# A nanobody against a LysR substrate binding domain

The binder covers a patch of short helices and connecting loops, where charged side chains surround a methionine, an alanine and a proline. The target is a LysR substrate binding domain-containing protein from Alphaproteobacteria. All structures and outcomes here come from computation, not experiment.

Target sequence: MTEGNLVDIVADGFDFGVRSQPLVPSDMIAIPLGPARRYAVVATPTYFESREPPKVPSDLMAHACIRTRLPNGALFRWHFEAEGQPVHVDVEGPITLDEASLARIAVLDGLGIGYFMESDVREDIETGRLVRVLDAWTPPLAPLCLYYPSRRNPPAAFKVFVDLARELARSSRPR

Starting nanobody: QVQLVESGGGLVQPGRSLRLSCAASGYDLSISNVAWYRQAPGKQRELVASIGRRGQAYYADSVKGRFTISRDNGKNTVYLQMNSLKPEDTAVYYCNVPAYDYWGQGTQVTVSS

Predicted structure:
């Protein structure tokens, strides 16, 4: 998971951070930067022609899963939730890749099931190139938020930056 | 080169037990997830049980409490212990290594009085 990473932006004397909403300190003003993010578990219809789609995360033990490696060399662990509780599965597969875009290509070639940010595979799902499974186990994540300390009379450049961020967040929202 | 060979199937009366074996050659089962599937006539193949390389086991609801999957890494073999068998358990049972889509040829289990 990449949640919780702090990115500070200095704009006209203000420090901004970007963090998922539950991790924003309570003494800060937070601006959601877009819709809730969501993971998607997908494979081609062809992959499922001879294999029953998983109904629960533990069914993934019986599937070929395309794994990704984090920059630090560790395997990315597939996160699932049931009734607010985390569920983890040690997936296996024929190939492990170090970029999500390469993993998407492998999944589109029918090599197995993949786990992606929904935005990376939205078009593939909409066109039917990929079938989404385990929806109930990948609920929406809290949106990323731009946050900053409350301050009276902020500079005009700060207001323009915040207004632009809100405008861009609205224009990039999914349907 | 990789072969998975199921054995231990047969005809049994309801309520009895069978133990299926899946022995591998050309592949080390200890490093892999292994699954048992079954297919009854006219039905789709369904997952019965799976076991991870660390021994964690998962079961279909229809067999929970009656079936136990286990492994013996020293014999490169995975087992399915099937207790309290019912007529609806009648099927060809297949061993599978999901990561590479290896399949055995299957062993018939028939539960009939």
């Amino acid at each position: 998971m990449t949640e919780g990473n702090l990115v500070d932006i200095v704009a006209d004397g203000f420090d901004f951070g970007v963090r998922s909403q539950p991790l924003v300190p309570s003494d800060m003003i937070a601006i959601p930067l877009g819709p809730a993010r969501r993971y998607a578990v997908v494979a081609t219809p062809t992959y499922f022609e001879s294999r029953e789609p998983p109904k629960v995360p533990s069914d993934l033990m019986a599937h070929a899963c395309i794994r990704t490696r984090l920059p630090n060399g560790a395997l990315f662990r597939w996160h699932f939730e049931a009734e607010g509780q985390p569920v983890h599965v040690d997936v296996e597969g024929p190939i492990t890749l170090d970029e999500a875009s390469l993993a998407r290509i492998a999944v589109l070639d029918g090599l197995g099931i993949g786990y992606f940010m929904e935005s990376d595979v939205r078009e593939d799902i909409e066109t039917g190139r990929l079938v989404r499974v385990l929806d109930a186990w990948t609920p929406p994540l809290a949106p990323l938020c731009l946050y900053y300390p409350s301050r009276r009379n902020p500079p005009a450049a700060f207001k323009v930056f915040v207004d632009l961020a809100r405008e861009l967040a609205r224009s990039s929202r999914p349907r | 080169q990789v072969q998975l060979v199921e054995s231990g199937g047969g005809l049994v009366q309801p309520g009895r037990s069978l133990r299926l074996s899946c022995a591998a050659s050309g592949y080390d089962l200890s490093i892999s997830n292994v699954a048992w599937y079954r297919q009854a006539p006219g039905k789709q193949r369904e997952l019965v049980a799976s076991i991870g390389r660390r021994g964690q086991a998962y079961y279909a609801d229809s067999v929970k409490g009656r079936f136990t999957i286990s492994r013996d890494n020293g014999k490169n073999t995975v087992y399915l212990q099937m207790n309290s068998l019912k007529p609806e358990d009648t099927a060809v049972y297949y061993c599978n290594v999901p990561a590479y889509d290896y399949w055995g040829q299957g062993t018939q289990v028939t539960v009939s009085s």

Nanobody residues are numbered sequentially, not by an antibody scheme. Substitutions are always in the binder, and each mutant is built on and compared with the baseline, the best design so far.

## CDR2 and CDR3 across the patch

Does R53M+Y58H help or hurt? In CDR2, Arg53 forms a salt bridge with the target's Glu92, and Tyr58 rests on the target's Ser58 and Met61. It is predicted to hurt, and the mutant cannot be placed reliably. Methionine's lack of charge may contribute.

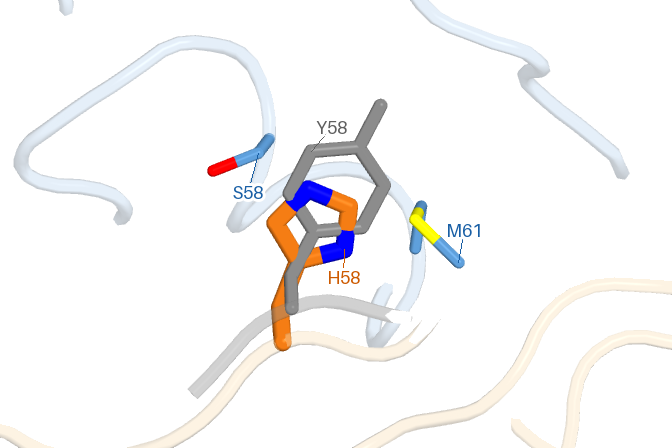
Y58H beside the target's Ser58 and Met61, with the old side chain gray, the new one orange and target residues blue. Each close-up shows one of several predicted models, with close polar atoms joined by dashes; only those that persist from model to model count as bonds in the text.

Does Y58M+P98F+D101Q enhance affinity? Besides Tyr58, it replaces CDR3's Pro98, which lies against the target's Ala62 and His63, and Asp101, which pairs with the target's Arg51. No, predicted affinity is diminished, with no dependable binding position. Phenylalanine may be too bulky, and glutamine cannot form the salt bridge.

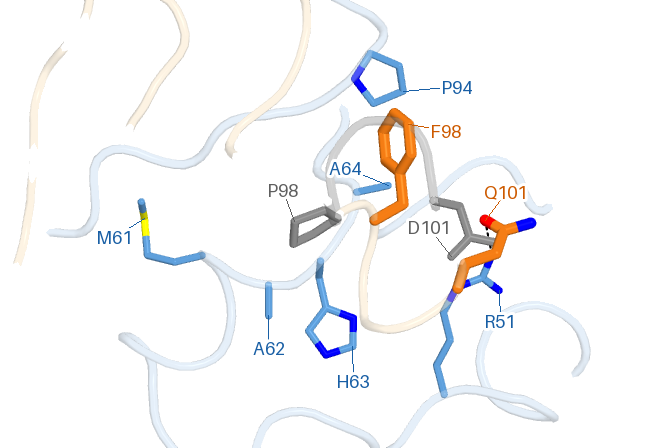
P98F and D101Q near the target's Arg51, Ala62 and His63.

How does R54S+Y58N+Y100R affect the bound state? Alongside Tyr58, it changes Arg54, salt-bridged to the target's Asp90, and Tyr100, which leans on the target's Pro94. The modelled bound state is stabilised, and this becomes the baseline. Ser54 hydrogen-bonds to Asp90, Asn58 does so to the target's Ser58 and Asp59, and Arg100 finds no lasting partner. The binder's Asn33 also reaches Asp90's backbone. These polar contacts may outweigh the packing lost at Pro94 and Glu92.

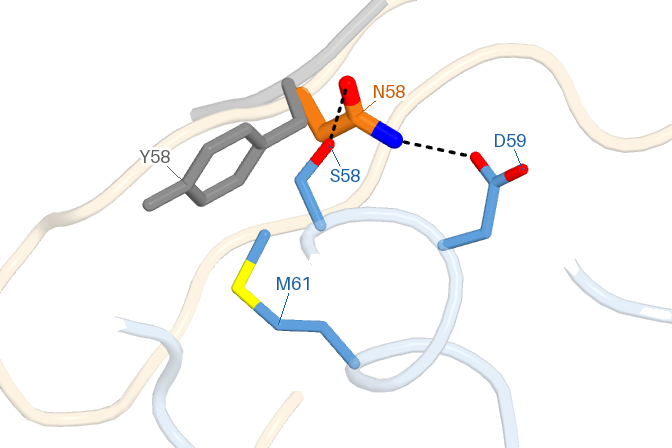
Y58N with the target's Ser58, Asp59 and Met61.

Is V34M+R53K+Q56S a stronger binder? Val34 has no steady contact, and Arg53 now only grazes the target's Asp90. Gln56 lies on the target's Met61 and hydrogen-bonds to the backbone of His88 and Asp90. Yes, it is predicted to be stronger and is carried forward. Met34 stays out of contact, Ser56 only brushes Met61, and Lys53 forms a salt bridge with Glu92. The binder shifts, giving up hydrogen bonds to Asp90 and Glu92, while its Ala35 and Tyr37 engage the target's Ala62. This new seating may explain the gain.

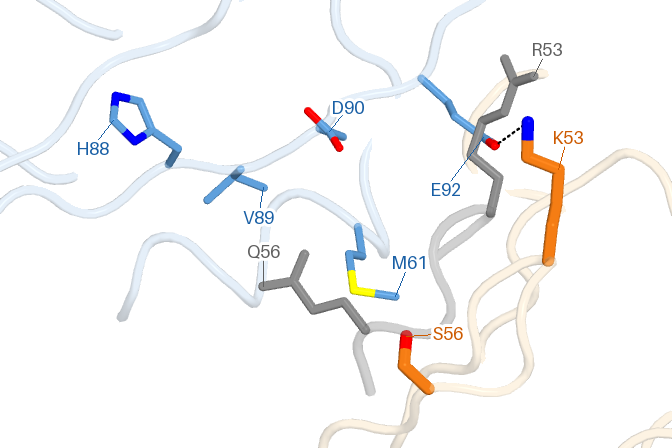
Q56S and R53K among the target's Met61, His88, Asp90 and Glu92.

## The contacts at Glu92 and Arg51

How does N33D+S50N+D101N stack up against the baseline? CDR1's Asn33 hydrogen-bonds to the target's Met61 backbone and, through its own backbone, to Glu92. The binder's Ser50 skims Met61 and Ala62, and Asp101 pairs with Arg51. It is predicted to fall far behind, without a trustworthy pose. Plausibly, Asp33 repels Glu92 while Asn101 forfeits the salt bridge.

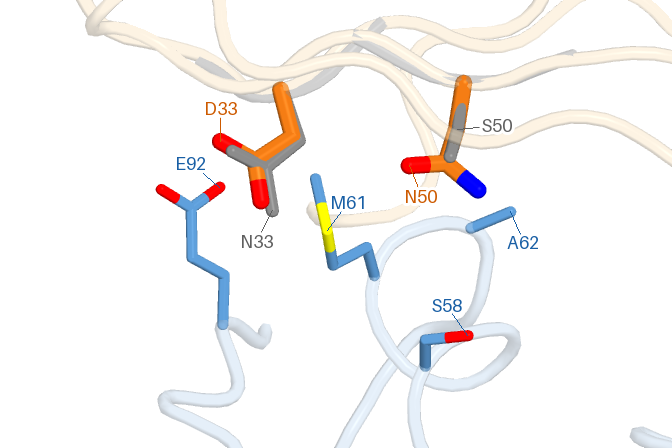
N33D and S50N overlaid on the baseline's pose, near the target's Met61, Ala62 and Glu92.

Does K53Y+N58H+A99V help or hurt? Lys53 pairs with the target's Glu92, Asn58 now lightly touches the target's Ser58 and Met61, and Ala99 nestles against Glu92 and Gly93. It is predicted to hurt badly, leaving the placement uncertain. Tyrosine removes the positive charge, and branched valine may crowd the target's loop.

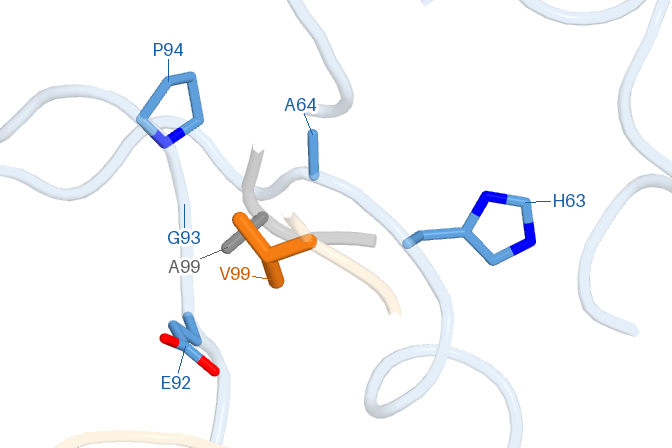
A99V beside the target's Glu92, Gly93 and Pro94.

Does S32L+N58D+R100Y enhance affinity? Ser32, Asn58 and Arg100 make only glancing contacts, respectively with the target's Glu92, Ser58 and Met61, and Pro94. No, predicted affinity drops sharply, and no convincing complex emerges. Asp58 might repel the target's Asp59, but such faint contacts explain little.

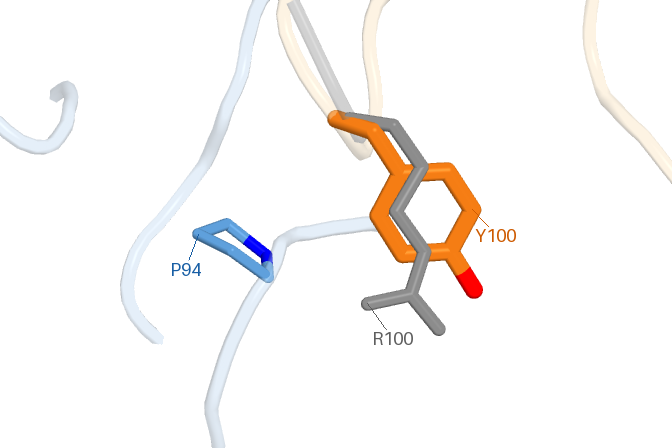
R100Y overlaid on the baseline's pose, beside the target's Pro94.

What does N58T+P98V+D101W do to the bound state? It alters the lightly engaged Asn58, Pro98 on the target's Ala62 and His63, and Asp101 opposite Arg51. The computed bound state is greatly destabilised and has no reliable geometry. Losing both proline's rigidity and aspartate's charge could unsettle CDR3.

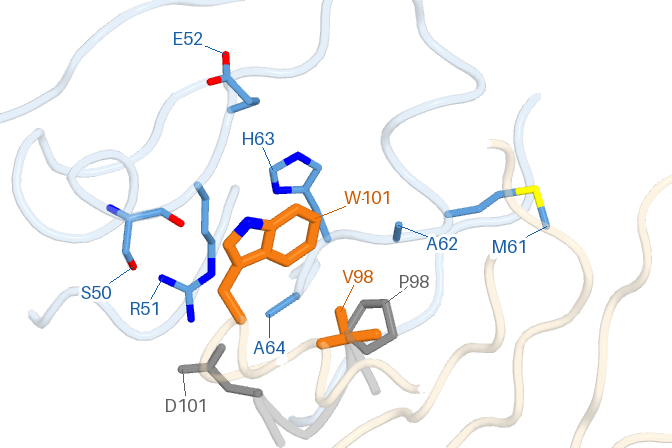
P98V and D101W near the target's Arg51, Ala62 and His63.

## Around Met61 and Ala62

Is S32G+A35V a stronger binder? Ser32 brushes the target's Glu92, and Ala35 sits against Ala62. No, it is predicted to be much weaker. Gly32 and Val35 keep those contacts, and Asn33 adds packing against Met61. However, the framework's Tyr37 loses Ala62, and its Gln44 loses a hydrogen bond to the target's Phe48 backbone. The larger valine may prop the framework away.

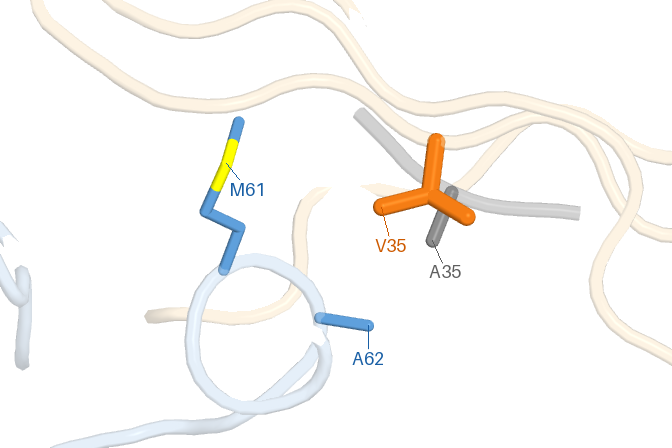
A35V against the target's Met61 and Ala62.

How does S50F+I51K+K53L compare with the baseline? The binder's Ser50 and Ile51 sit at the edge of the target's Met61, with Ser50 also near Ala62, and Lys53 pairs with Glu92. It lands far behind in predicted binding and cannot be positioned with confidence. Leucine cancels the salt bridge, and the other substitutions may disturb CDR2's base.

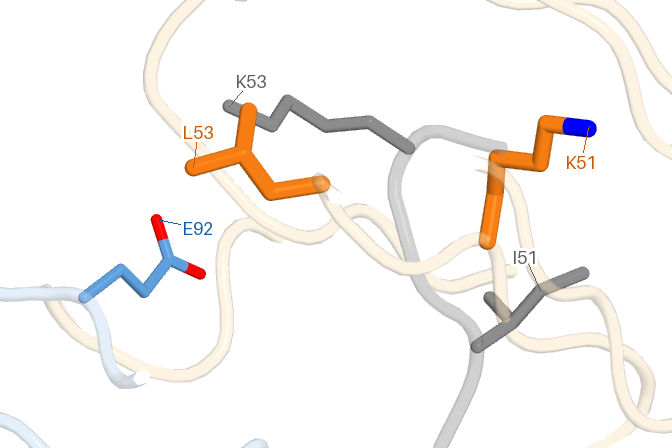
K53L and I51K with the target's Glu92.

Does S50L+A99G help or hurt? The binder's Ser50 just reaches the target's Met61 and Ala62, while Ala99 fits against Glu92 and Gly93. It is predicted to hurt greatly, with no settled pose. Leucine may lack room, and glycine removes a contacting methyl group while loosening the loop.

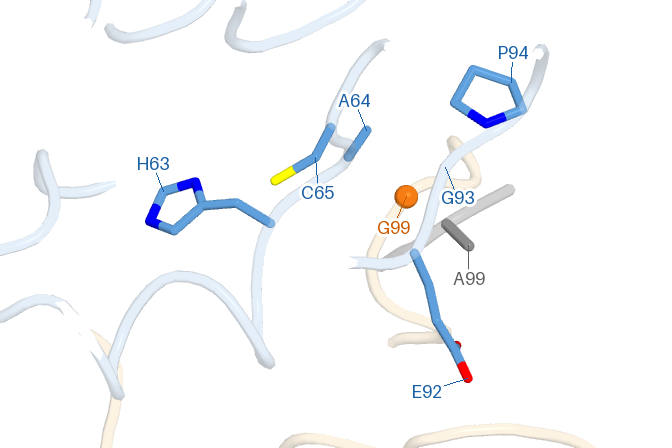
A99G overlaid on the baseline's pose, near the target's Glu92, Gly93 and Pro94.

Does I31T+N58H enhance affinity? Ile31 grazes the target's Glu92, and Asn58 grazes its Ser58 and Met61. Yes, predicted affinity is enhanced, making this the baseline. Thr31 stays peripheral, while His58 settles against Ser58 and Met61. Its compact ring may fit well there, though Thr31 could contribute. Histidine here also appeared in two losing mutants, so the accompanying substitutions seem to matter.

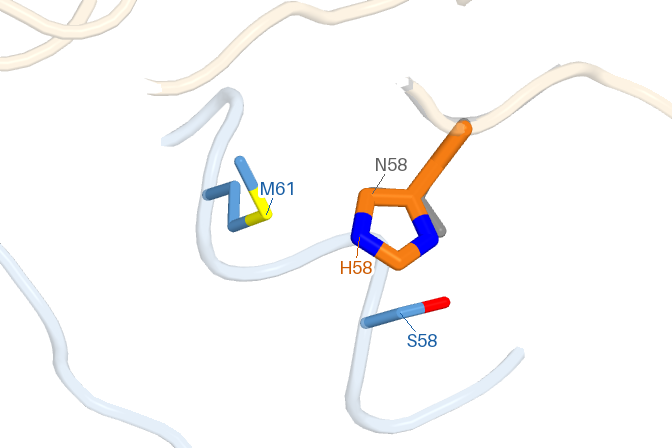
N58H against the target's Ser58 and Met61.

## CDR3 and its CDR2 neighbours

How does P98A+A99P affect the bound state? Pro98 covers the target's Ala62 and His63, and Ala99 meets Glu92 and Gly93. The modelled bound state is severely destabilised, its arrangement uncertain. Moving the proline probably reshapes CDR3.

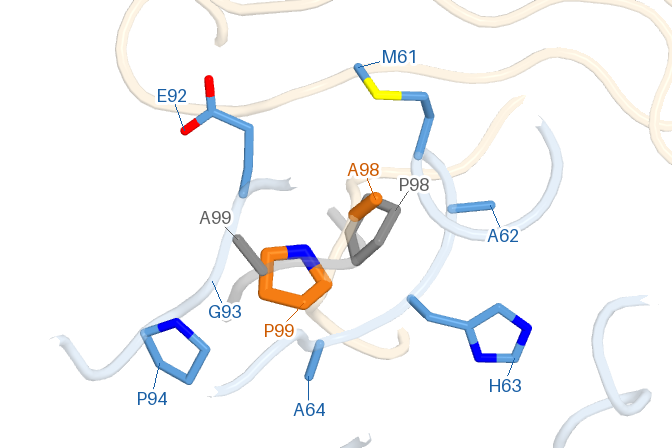
P98A and A99P near the target's Ala62, His63, Glu92 and Gly93.

Is S32E+A35F+H58R a stronger binder? Ser32 borders the target's Glu92, Ala35 contacts Ala62, and His58 lies on the target's Ser58 and Met61. No, it is predicted to be far weaker, with no credible placement. Glu32 brings like charges together, and Phe35 probably overfills a tight space.

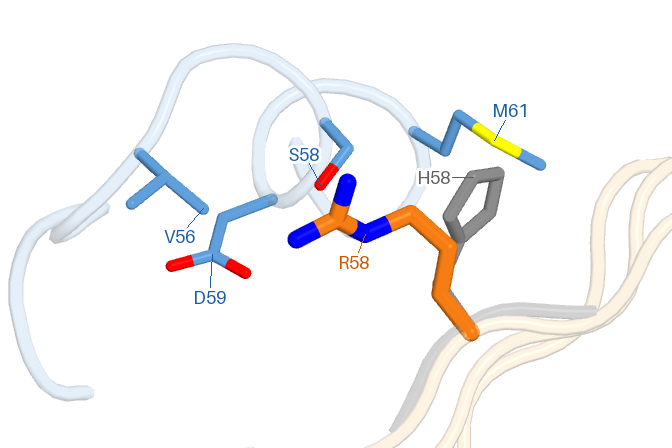
H58R overlaid on the baseline's pose, near the target's Ser58, Asp59 and Met61.

How does K53H+N96V stack up? Lys53 pairs with the target's Glu92, and Asn96 hardly reaches Ala62. Predicted binding is roughly level, so the baseline stays. His53 hydrogen-bonds to Glu92, Val96 has no steady contact, and Asn33 gains packing against Met61. The hydrogen bond may stand in for the salt bridge.

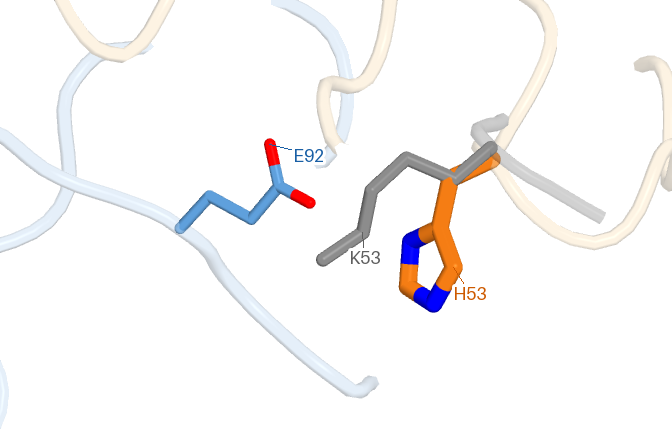
K53H with the target's Glu92.

Does K53R+H58Y+R100Y help or hurt? Lys53 pairs with the target's Glu92, His58 rests on its Ser58 and Met61, and Arg100 has no steady partner. Restoring these starting residues is predicted to hurt considerably. Yet Arg53 keeps the salt bridge, Tyr58 keeps the packing, and Tyr100 regains Pro94, so the contacts do not explain the loss.

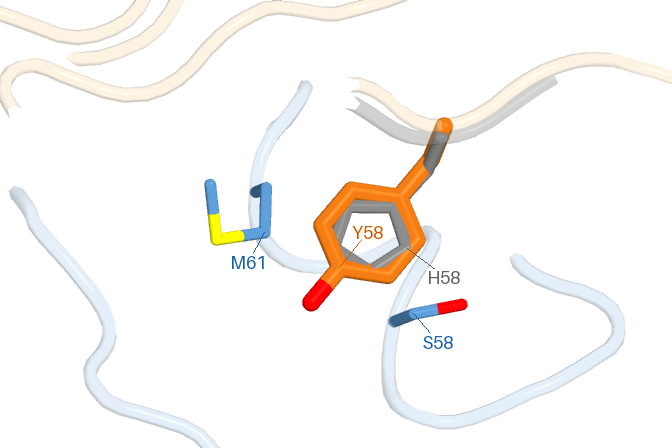
H58Y against the target's Ser58 and Met61.

## What this target wants

The best design carries I31T+V34M+R53K+R54S+Q56S+Y58H+Y100R. It is predicted to bind far better than the starting nanobody, with a confidently modelled interface.

Final nanobody: QVQLVESGGGLVQPGRSLRLSCAASGYDLSTSNMAWYRQAPGKQRELVASIGKSGSAHYADSVKGRFTISRDNGKNTVYLQMNSLKPEDTAVYYCNVPARDYWGQGTQVTVSS

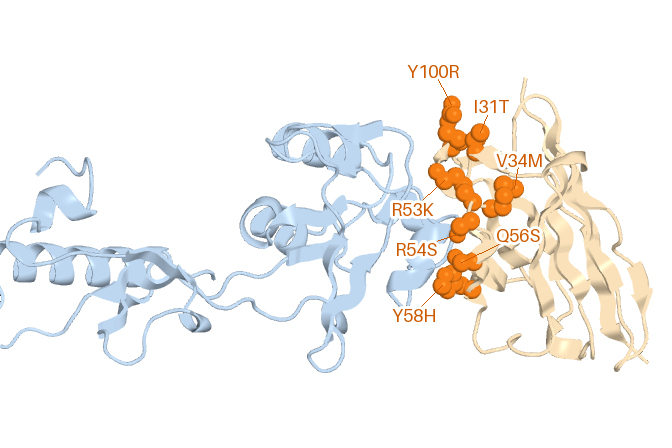
The final complex, with the target pale blue, the binder pale orange and side chains that differ from the start as orange spheres.

The predictions favor a lysine, or perhaps a histidine, at binder position 53 facing the target's Glu92, and an aspartate at 101 facing Arg51. Asn33 links the target's Met61 backbone to Glu92, and His58 offers a compact ring to the target's Ser58 and Met61. Ala35, Pro98 and Ala99 supply small, close-fitting side chains against Ala62, His63 and Gly93. The framework also contributes: Tyr37 and Leu47 meet the target's Ala62, while Gln44 and Arg45 hydrogen-bond to its backbone at Phe48, Arg51 and Glu52.

The predictions disfavor extra bulk at binder positions 35, 50, 98 and 99, acidic residues at 32 or 33, hydrophobic residues at 53, and losing the charge at 101. Every mutant combines substitutions, so each of these preferences remains an inference.